Mutating a nanobody against a Sedimenticola DUF3617 family protein

The starting design was a 115-residue nanobody that sat on a methionine-rich face of a DUF3617 family protein from Sedimenticola, using all three CDRs and part of its framework. Every structure here was predicted, and each binding verdict was computed from those models rather than measured.

Target sequence: MLYHLTLTTILLLLSVASHAEGIKLTPGKWQIEVTSSMSMMPQPIIKKLEECITADQLSPAELMKDTGSCKVSDINSSGNKLSWKMICKHHGGEMAGSGQFTSQGSQMNGQMEMAMDLSGQKLTILNKWSGKRMGPCN

Starting nanobody: QVQLQESGGGLVQPGGSLRLSCAASGSIFDYQMLGWYRQPPGKQREWVATILLGGVTIYADSVKGRFAISRDNAKNTVYLQMNDLKPEDTAVYYCNALNPFRSSWGQGTQVTVSS

Predicted structure:
């Protein structure tokens, strides 16, 4: 799930070089479709949304910052592609997963897979998203 | 991030029933997993039940057949119906909303089962 960031906030966070790995995004008004699949559900759930994205870069650190207990590793950034792994601590166990993201100018695609063990019952969640830039925010 | 508030706890005799509610300050539709956890006295927090965004429910073996989790998306509320309560069910019960990016917890509600 992508969240709107204000340009003012992003400008105050520049200059941390060691975690600047990310992928470029064109700022603007985006239409985003998120498809959520879970190992115990017969059909995925689809949600469509519009977002004004003011950031010109997206990184795994920014995607994960609100979880508080996730560690991101194996970050690979090459051209317009980004991949990573993550482990999140959670009361009742750990969630482990991986993600990937691709940006091609006015189009973006990504996915994130997480696995959790709930007292011996394995649960997997796959989120896929795709987005199109529709123009400037107004 | 959604804010969660549990209610419905209290003192009940063995064999009794309670219904817990978890009210959310915003849409719970953004969270793939909604759940109940509990912390018995002197023990670690443990998983109780989960309801997935599509409505599938999963239970810990210790509560299966006695507890039922449900949700009302229009009211942004998750419920835990607890039947045939036992002293071992005594704990602080916590509601959780989870997706790959965020985890939100309530402050908990006390359930005490004693004769």
């Amino acid at each position: 799930m992508l969240y709107h960031l204000t340009l003012t906030t992003i400008l105050l966070l520049l200059s941390v070089a060691s975690h600047a790995e990310g992928i470029k995004l064109t700022p603007g008004k985006w239409q985003i479709e998120v498809t959520s699949s879970m190992s115990m559900m017969p059909q995925p759930i689809i949600k469509k949304l519009e977002e004004c994205i003011t950031a010109d870069q997206l990184s795994p650190a920014e995607l994960m910052k609100d979880t508080g207990s996730c560690k991101v590793s194996d970050i690979n950034s090459s051209g317009n592609k980004l991949s990573w792994k993550m482990i999140c601590k959670h009361h009742g166990g750990e969630m482990a997963g991986s993600g990937q993201f691709t940006s091609q100018g006015s189009q973006m695609n990504g996915q994130m897979e997480m696995a959790m063990d709930l007292s011996g019952q394995k649960l997997t969640i796959l989120n896929k998203w795709s987005g199109k830039r529709m123009g400037p925010c107004n | 991030q959604v804010q969660l508030q549990e209610s419905g706890g209290g003192l009940v005799q063995p064999g009794g029933s309670l219904r817990l509610s978890c009210a959310a300050s915003g849409s719970i539709f953004d969270y793939q997993m909604l759940g109940w956890y509990r912390q018995p006295p002197g023990k670690q927090r443990e998983w109780v039940a989960t309801i997935l965004l599509g409505g599938v429910t999963i239970y810990a073996d210790s509560v299966k057949g006695r507890f039922a989790i449900s949700r009302d998306n229009a009211k942004n509320t998750v419920y835990l119906q607890m039947n045939d309560l036992k002293p071992e069910d005594t704990a602080v019960y916590y509601c959780n909303a989870l997706n790959p990016f965020r985890s939100s917890w309530g402050q908990g509600t006390q359930v005490t089962v004693s004769s």

Numbering is sequential along each chain, not an antibody scheme. In CDR1, Gln32 hydrogen-bonded to the target's Asn127, and Met33 lay on its Met116, Leu123 and Ile125. CDR2 covered the target's Met38, Met40, Met41 and Ile45, while CDR3 reached its Met95, Met112 and Trp129. Framework residues met the target's His90, His91 and Leu118. Each candidate was built on the best design so far, called the template.

The predicted affinity of M33F+F101L about equalled the template's. Phe33 kept the methionine's contacts and added the target's His91 and Met95, while Leu101 lost its Met64 contact and a backbone hydrogen bond to its Thr67. The pose shifted, and gains may have offset losses. The template stayed.

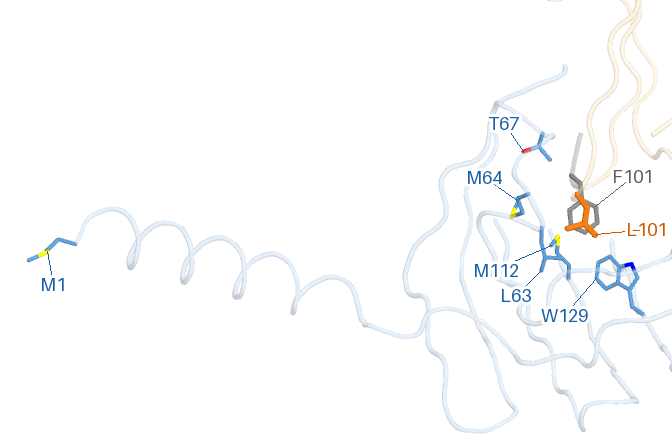
F101L near target Leu63, Met112 and Trp129, with the old side chain gray, the new one orange and target residues blue. These views use one predicted model apiece and draw its polar contacts as dashes; the text counts only contacts that most of the models share.

Judged against the template, V56L+F101V had a looser predicted hold and was dropped. Val56 had touched the target's Met40 and Met41, and Phe101 its Leu63, Met64, Met112 and Trp129. The candidate had no reliable pose, so the cause remained unclear.

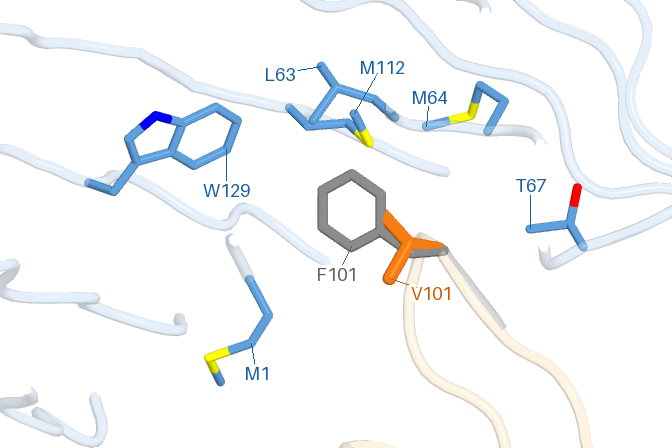
F101V laid onto the template's pose, near target Leu63, Met112 and Trp129.

M33L+V56Q+S103N was predicted to bind more tightly and became the template. Leu33 and Gln56 kept their predecessors' contacts. Where Ser103 had only grazed the target's His90, Asn103 rested on its Thr67 and made a backbone-to-backbone hydrogen bond with its Asp66. That added anchor plausibly helped, though no candidate isolated it.

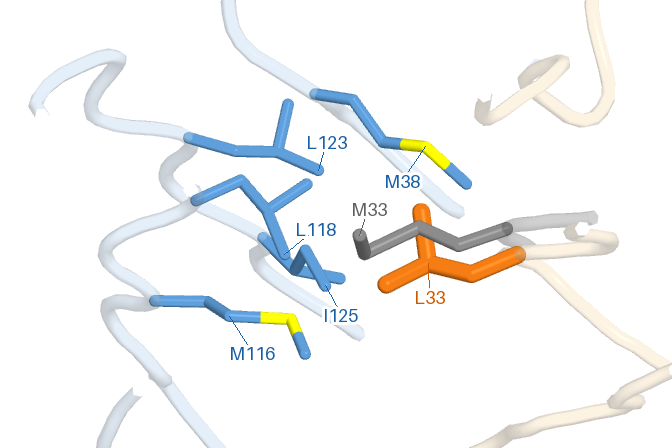
M33L beside target Met116, Leu123 and Ile125.

Q32N+L98Y+F101T came out as probably far looser and was discarded. The shorter Asn32 kept a hydrogen bond to the target's Ser36 but lost the one to Asn127. Tyr98 traded the target's Met116 for His90, and Thr101 hardly reached the surface phenylalanine had covered. The pose shifted, taking Leu33 off the target's Leu123 and Ile125.

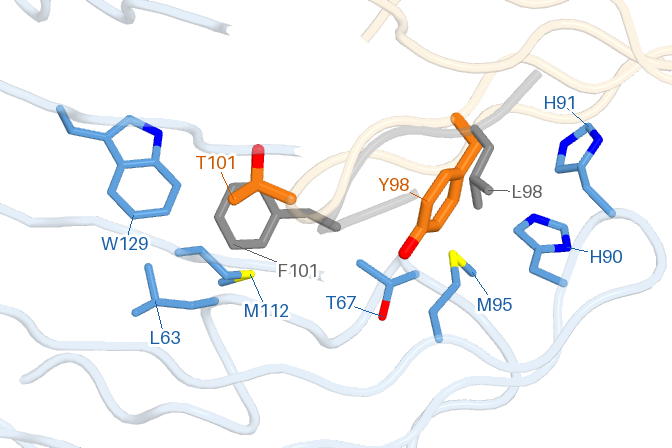
F101T and L98Y with target Leu63, His90, Met95 and Met112.

For L53M+L98Y, computed affinity exceeded the template's, and both mutations were kept. Leu53 had touched only the target's Ile45, whereas the longer, flexible Met53 also reached Met38, perhaps filling that greasy patch better. Tyr98 kept the target's Met95 but lost Met116. Its presence here suggested that tyrosine alone had not sunk the previous candidate.

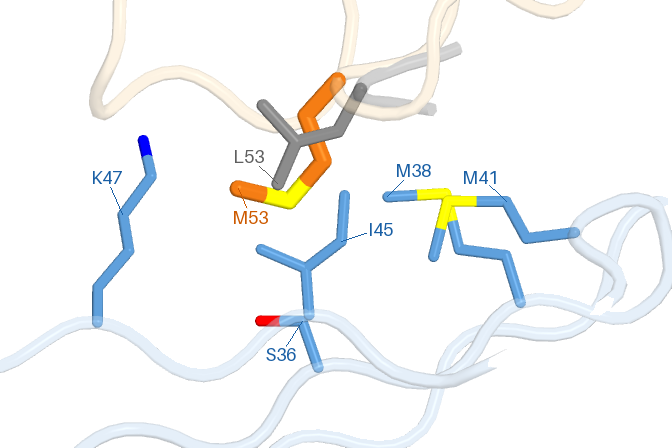
L53M beside target Met38 and Ile45.

With Q32L+L52I+T57R, the modelled hold was far looser, so the template stood. Leu32 touched the target's Ile125 but could not replace glutamine's hydrogen bonds to Ser36 and Asn127, a likely cost. Ile52 exchanged the target's Met41 for Leu118, and position 57 had no lasting contact either way. Again the pose shifted and Leu33 lost contacts.

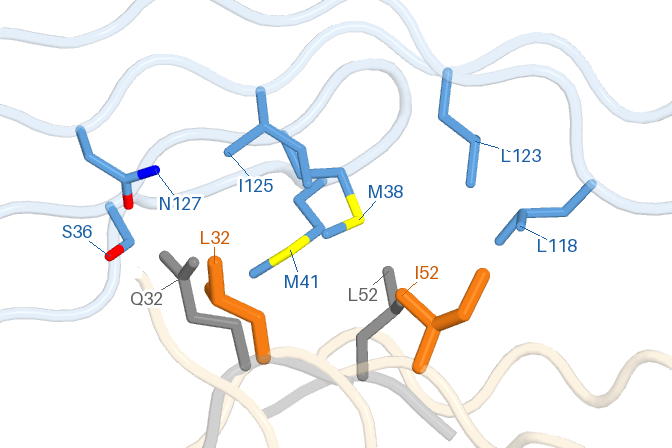
Q32L and L52I with target Ser36, Met38, Leu123 and Asn127.

The D30F+Q32E+F101T candidate bound more tightly in the prediction and became the template. Asp30 had formed a salt bridge with the target's Lys47. Now Phe30 lay against that lysine and hydrogen-bonded to it through the backbone, while Glu32 took over the salt bridge and kept both of glutamine's hydrogen bonds. Glutamate offers the same reach plus a charge, which seemed to suit this spot. Thr101 lost the target's Leu63 but retained Met112 and Trp129, so a large ring there appeared dispensable.

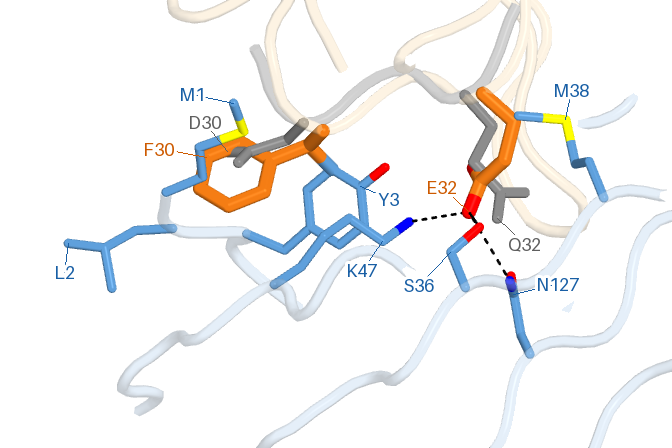
Q32E and D30F with target Ser36, Lys47 and Asn127.

I58N+Y98M+N103T was probably much looser than the template and was not kept. It replaced the residues touching the target's Met40, its Met95 and Ile125, and its Asp66 and Thr67, respectively. No dependable pose emerged to show which change mattered.

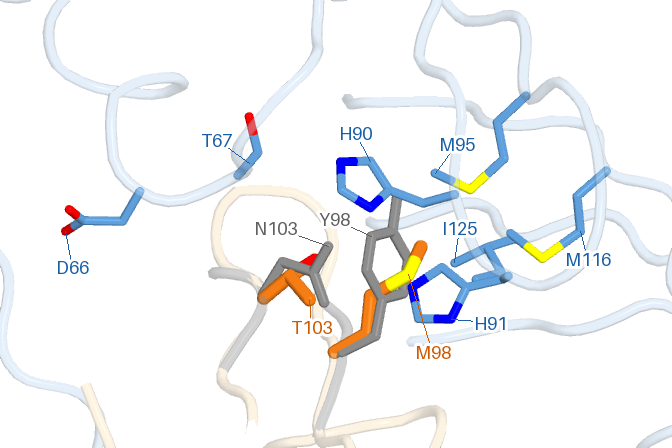
Y98M and N103T laid onto the template's pose, near target Asp66, Thr67, Met95 and Ile125.

The expected affinity of L33I+L52D+I58P trailed far behind, leaving the template unchanged. The nanobody docked differently, with Ile33 on the target's Ile45 instead of Met116, Leu123 and Ile125. Asp52 and Pro58 lost their predecessors' hydrophobic contacts. A carboxylate was presumably a poor match for the target's Met38 and Leu123.

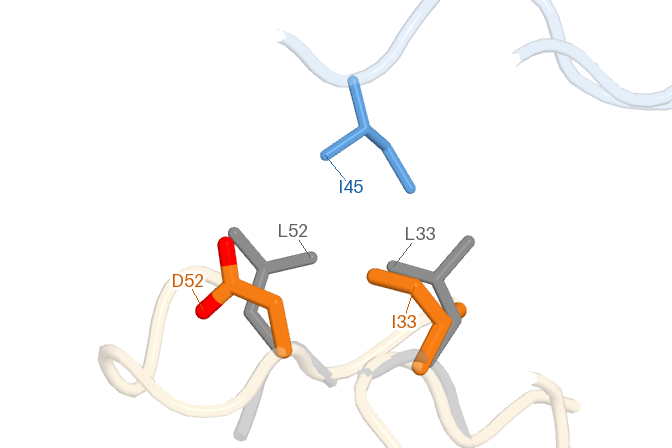
L33I and L52D near target Ile45, with the old binder laid onto the new pose.

Against the template, F30H+L33I+N103M had a much weaker predicted grip and was set aside. This pose also differed: His30 left the target's Lys47, Ile33 again landed on its Ile45, and Met103 abandoned its Asp66 and Thr67 for Met95, Leu123 and Ile125. Both relocated candidates carried Ile33, hinting that branching next to the backbone fitted badly there.

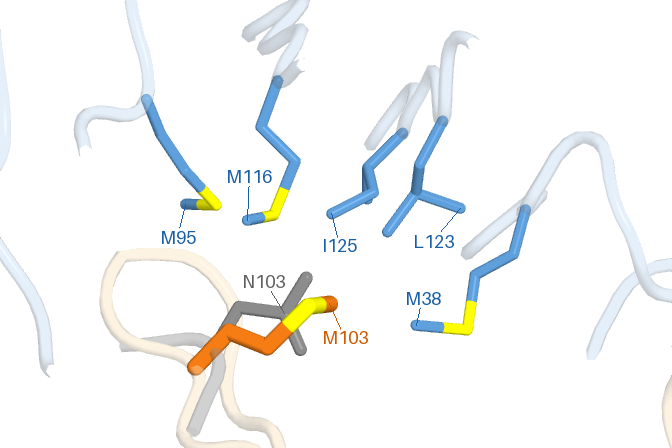
N103M near target Met95, Leu123 and Ile125, with the old binder laid onto the new pose.

Y31N+E32D+L33N was modelled as binding far less tightly and was dropped. Tyr31 had made no stable contact, but Asp32 shortened a well-connected side chain, and Asn33 put a polar amide where leucine had met hydrophobic residues. Either could have hurt, though no trustworthy pose was available to check.

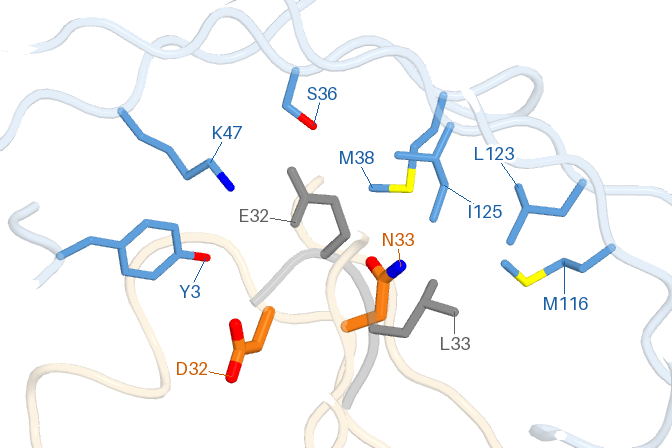
E32D and L33N laid onto the template's pose, near target Ser36, Lys47, Met116 and Ile125.

F30M+G54I registered as probably far looser, and the template remained. Met30 moved from the target's Lys47 to Val34 and Leu49. Ile54 pressed on the target's Met38, Met40 and Met41, where glycine had made only glancing contact. The pose shifted and Glu32 lost its salt bridge and Ser36 hydrogen bond, which the new packing apparently did not repay.

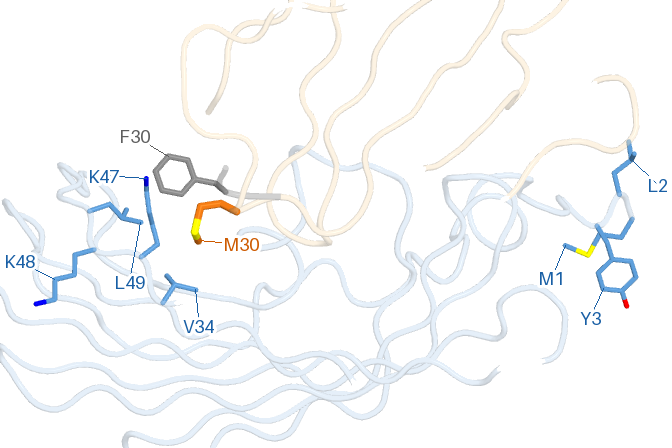
F30M with target Val34, Lys47 and Leu49.

Predicted affinity for F30Y+G54T+P100I fell well below the template's, so it was discarded. Tyr30 and Ile100 kept their predecessors' contacts. Thr54 settled on the target's Met41, while the binder's Met53 and Gln56 lost it. Crowding at position 54 or loss of proline's rigidity might have contributed, but the contacts did not explain so large a drop.

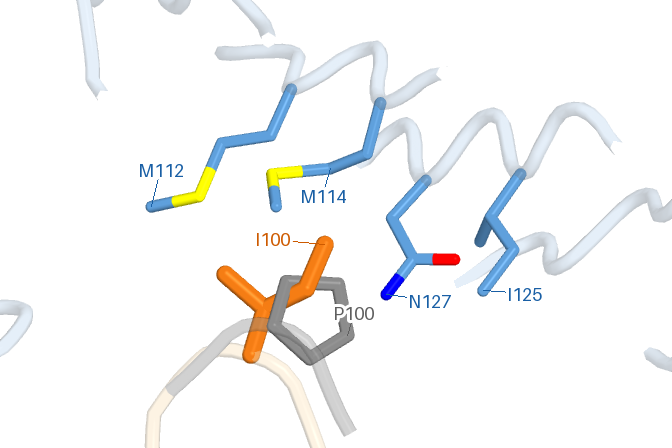
P100I beside target Met112, Met114 and Asn127.

The computed hold of F30L+M53D+Y98G was far looser than the template's, and it was not adopted. Leu30 lost the target's Lys47, and Gly98 lost its Met95 and Ile125. Asp53 gained a salt bridge to that lysine but gave up the target's Met41 and Ile45, while Glu32 lost its own bridge. The charge pair had moved, and the packing had thinned.

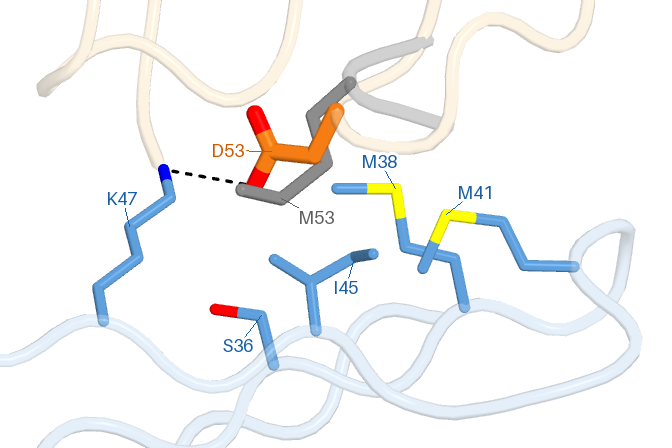
M53D among target Met38, Met41, Ile45 and Lys47.

F30G+M53E+Y98R was predicted to bind much less tightly and was dropped. It removed the ring lying on the target's Lys47 and put charges at two largely hydrophobic contacts. That was a plausible cause, although the model found no convincing pose.

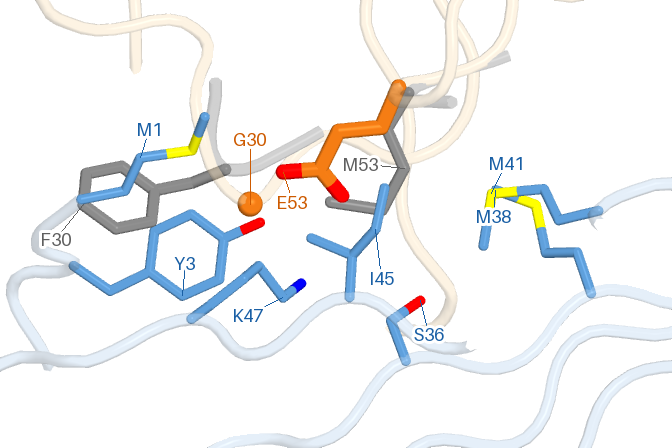
M53E and F30G laid onto the template's pose, near target Met38, Ile45 and Lys47.

The best design overall was therefore D30F+Q32E+M33L+L53M+V56Q+L98Y+F101T+S103N. It had a confidently modelled interface and was predicted to bind far better than the start.

Final nanobody: QVQLQESGGGLVQPGGSLRLSCAASGSIFFYELLGWYRQPPGKQREWVATILMGGQTIYADSVKGRFAISRDNAKNTVYLQMNDLKPEDTAVYYCNAYNPTRNSWGQGTQVTVSS

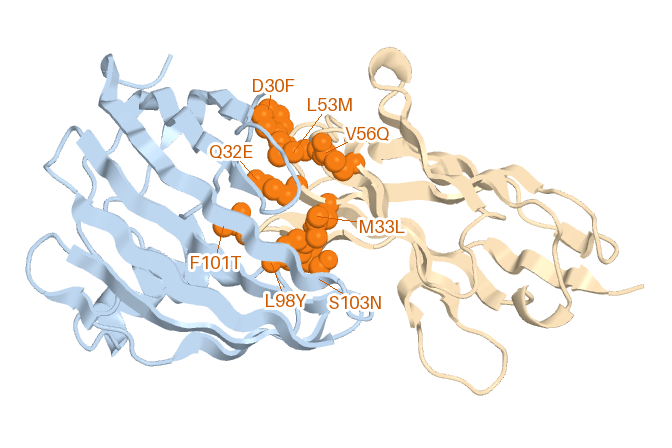
The final complex, with the target pale blue, the binder pale orange and side chains differing from the start as orange spheres.

Since mutations always came in groups, preferences at single positions are inferences. The predictions favored a polar anchor amid broad hydrophobic packing. Binder position 32 suited a side chain long enough to hydrogen-bond to the target's Ser36 and Asn127, with glutamate also pairing with Lys47 and Phe30 lying alongside. They favored Leu33 on the target's Met116, Leu123 and Ile125, and Leu52, Met53 and Ile58 over its methionine cluster. In CDR3, they favored Tyr98 on the target's Met95, Pro100 on its Met112 and Met114, and Asn103 at its Asp66 and Thr67, while position 101 tolerated threonine. They argued against shortening position 32 or making it nonpolar, isoleucine or asparagine at 33, replacing Phe30, adding bulk at Gly54, and placing charges at 52, 53 or 98.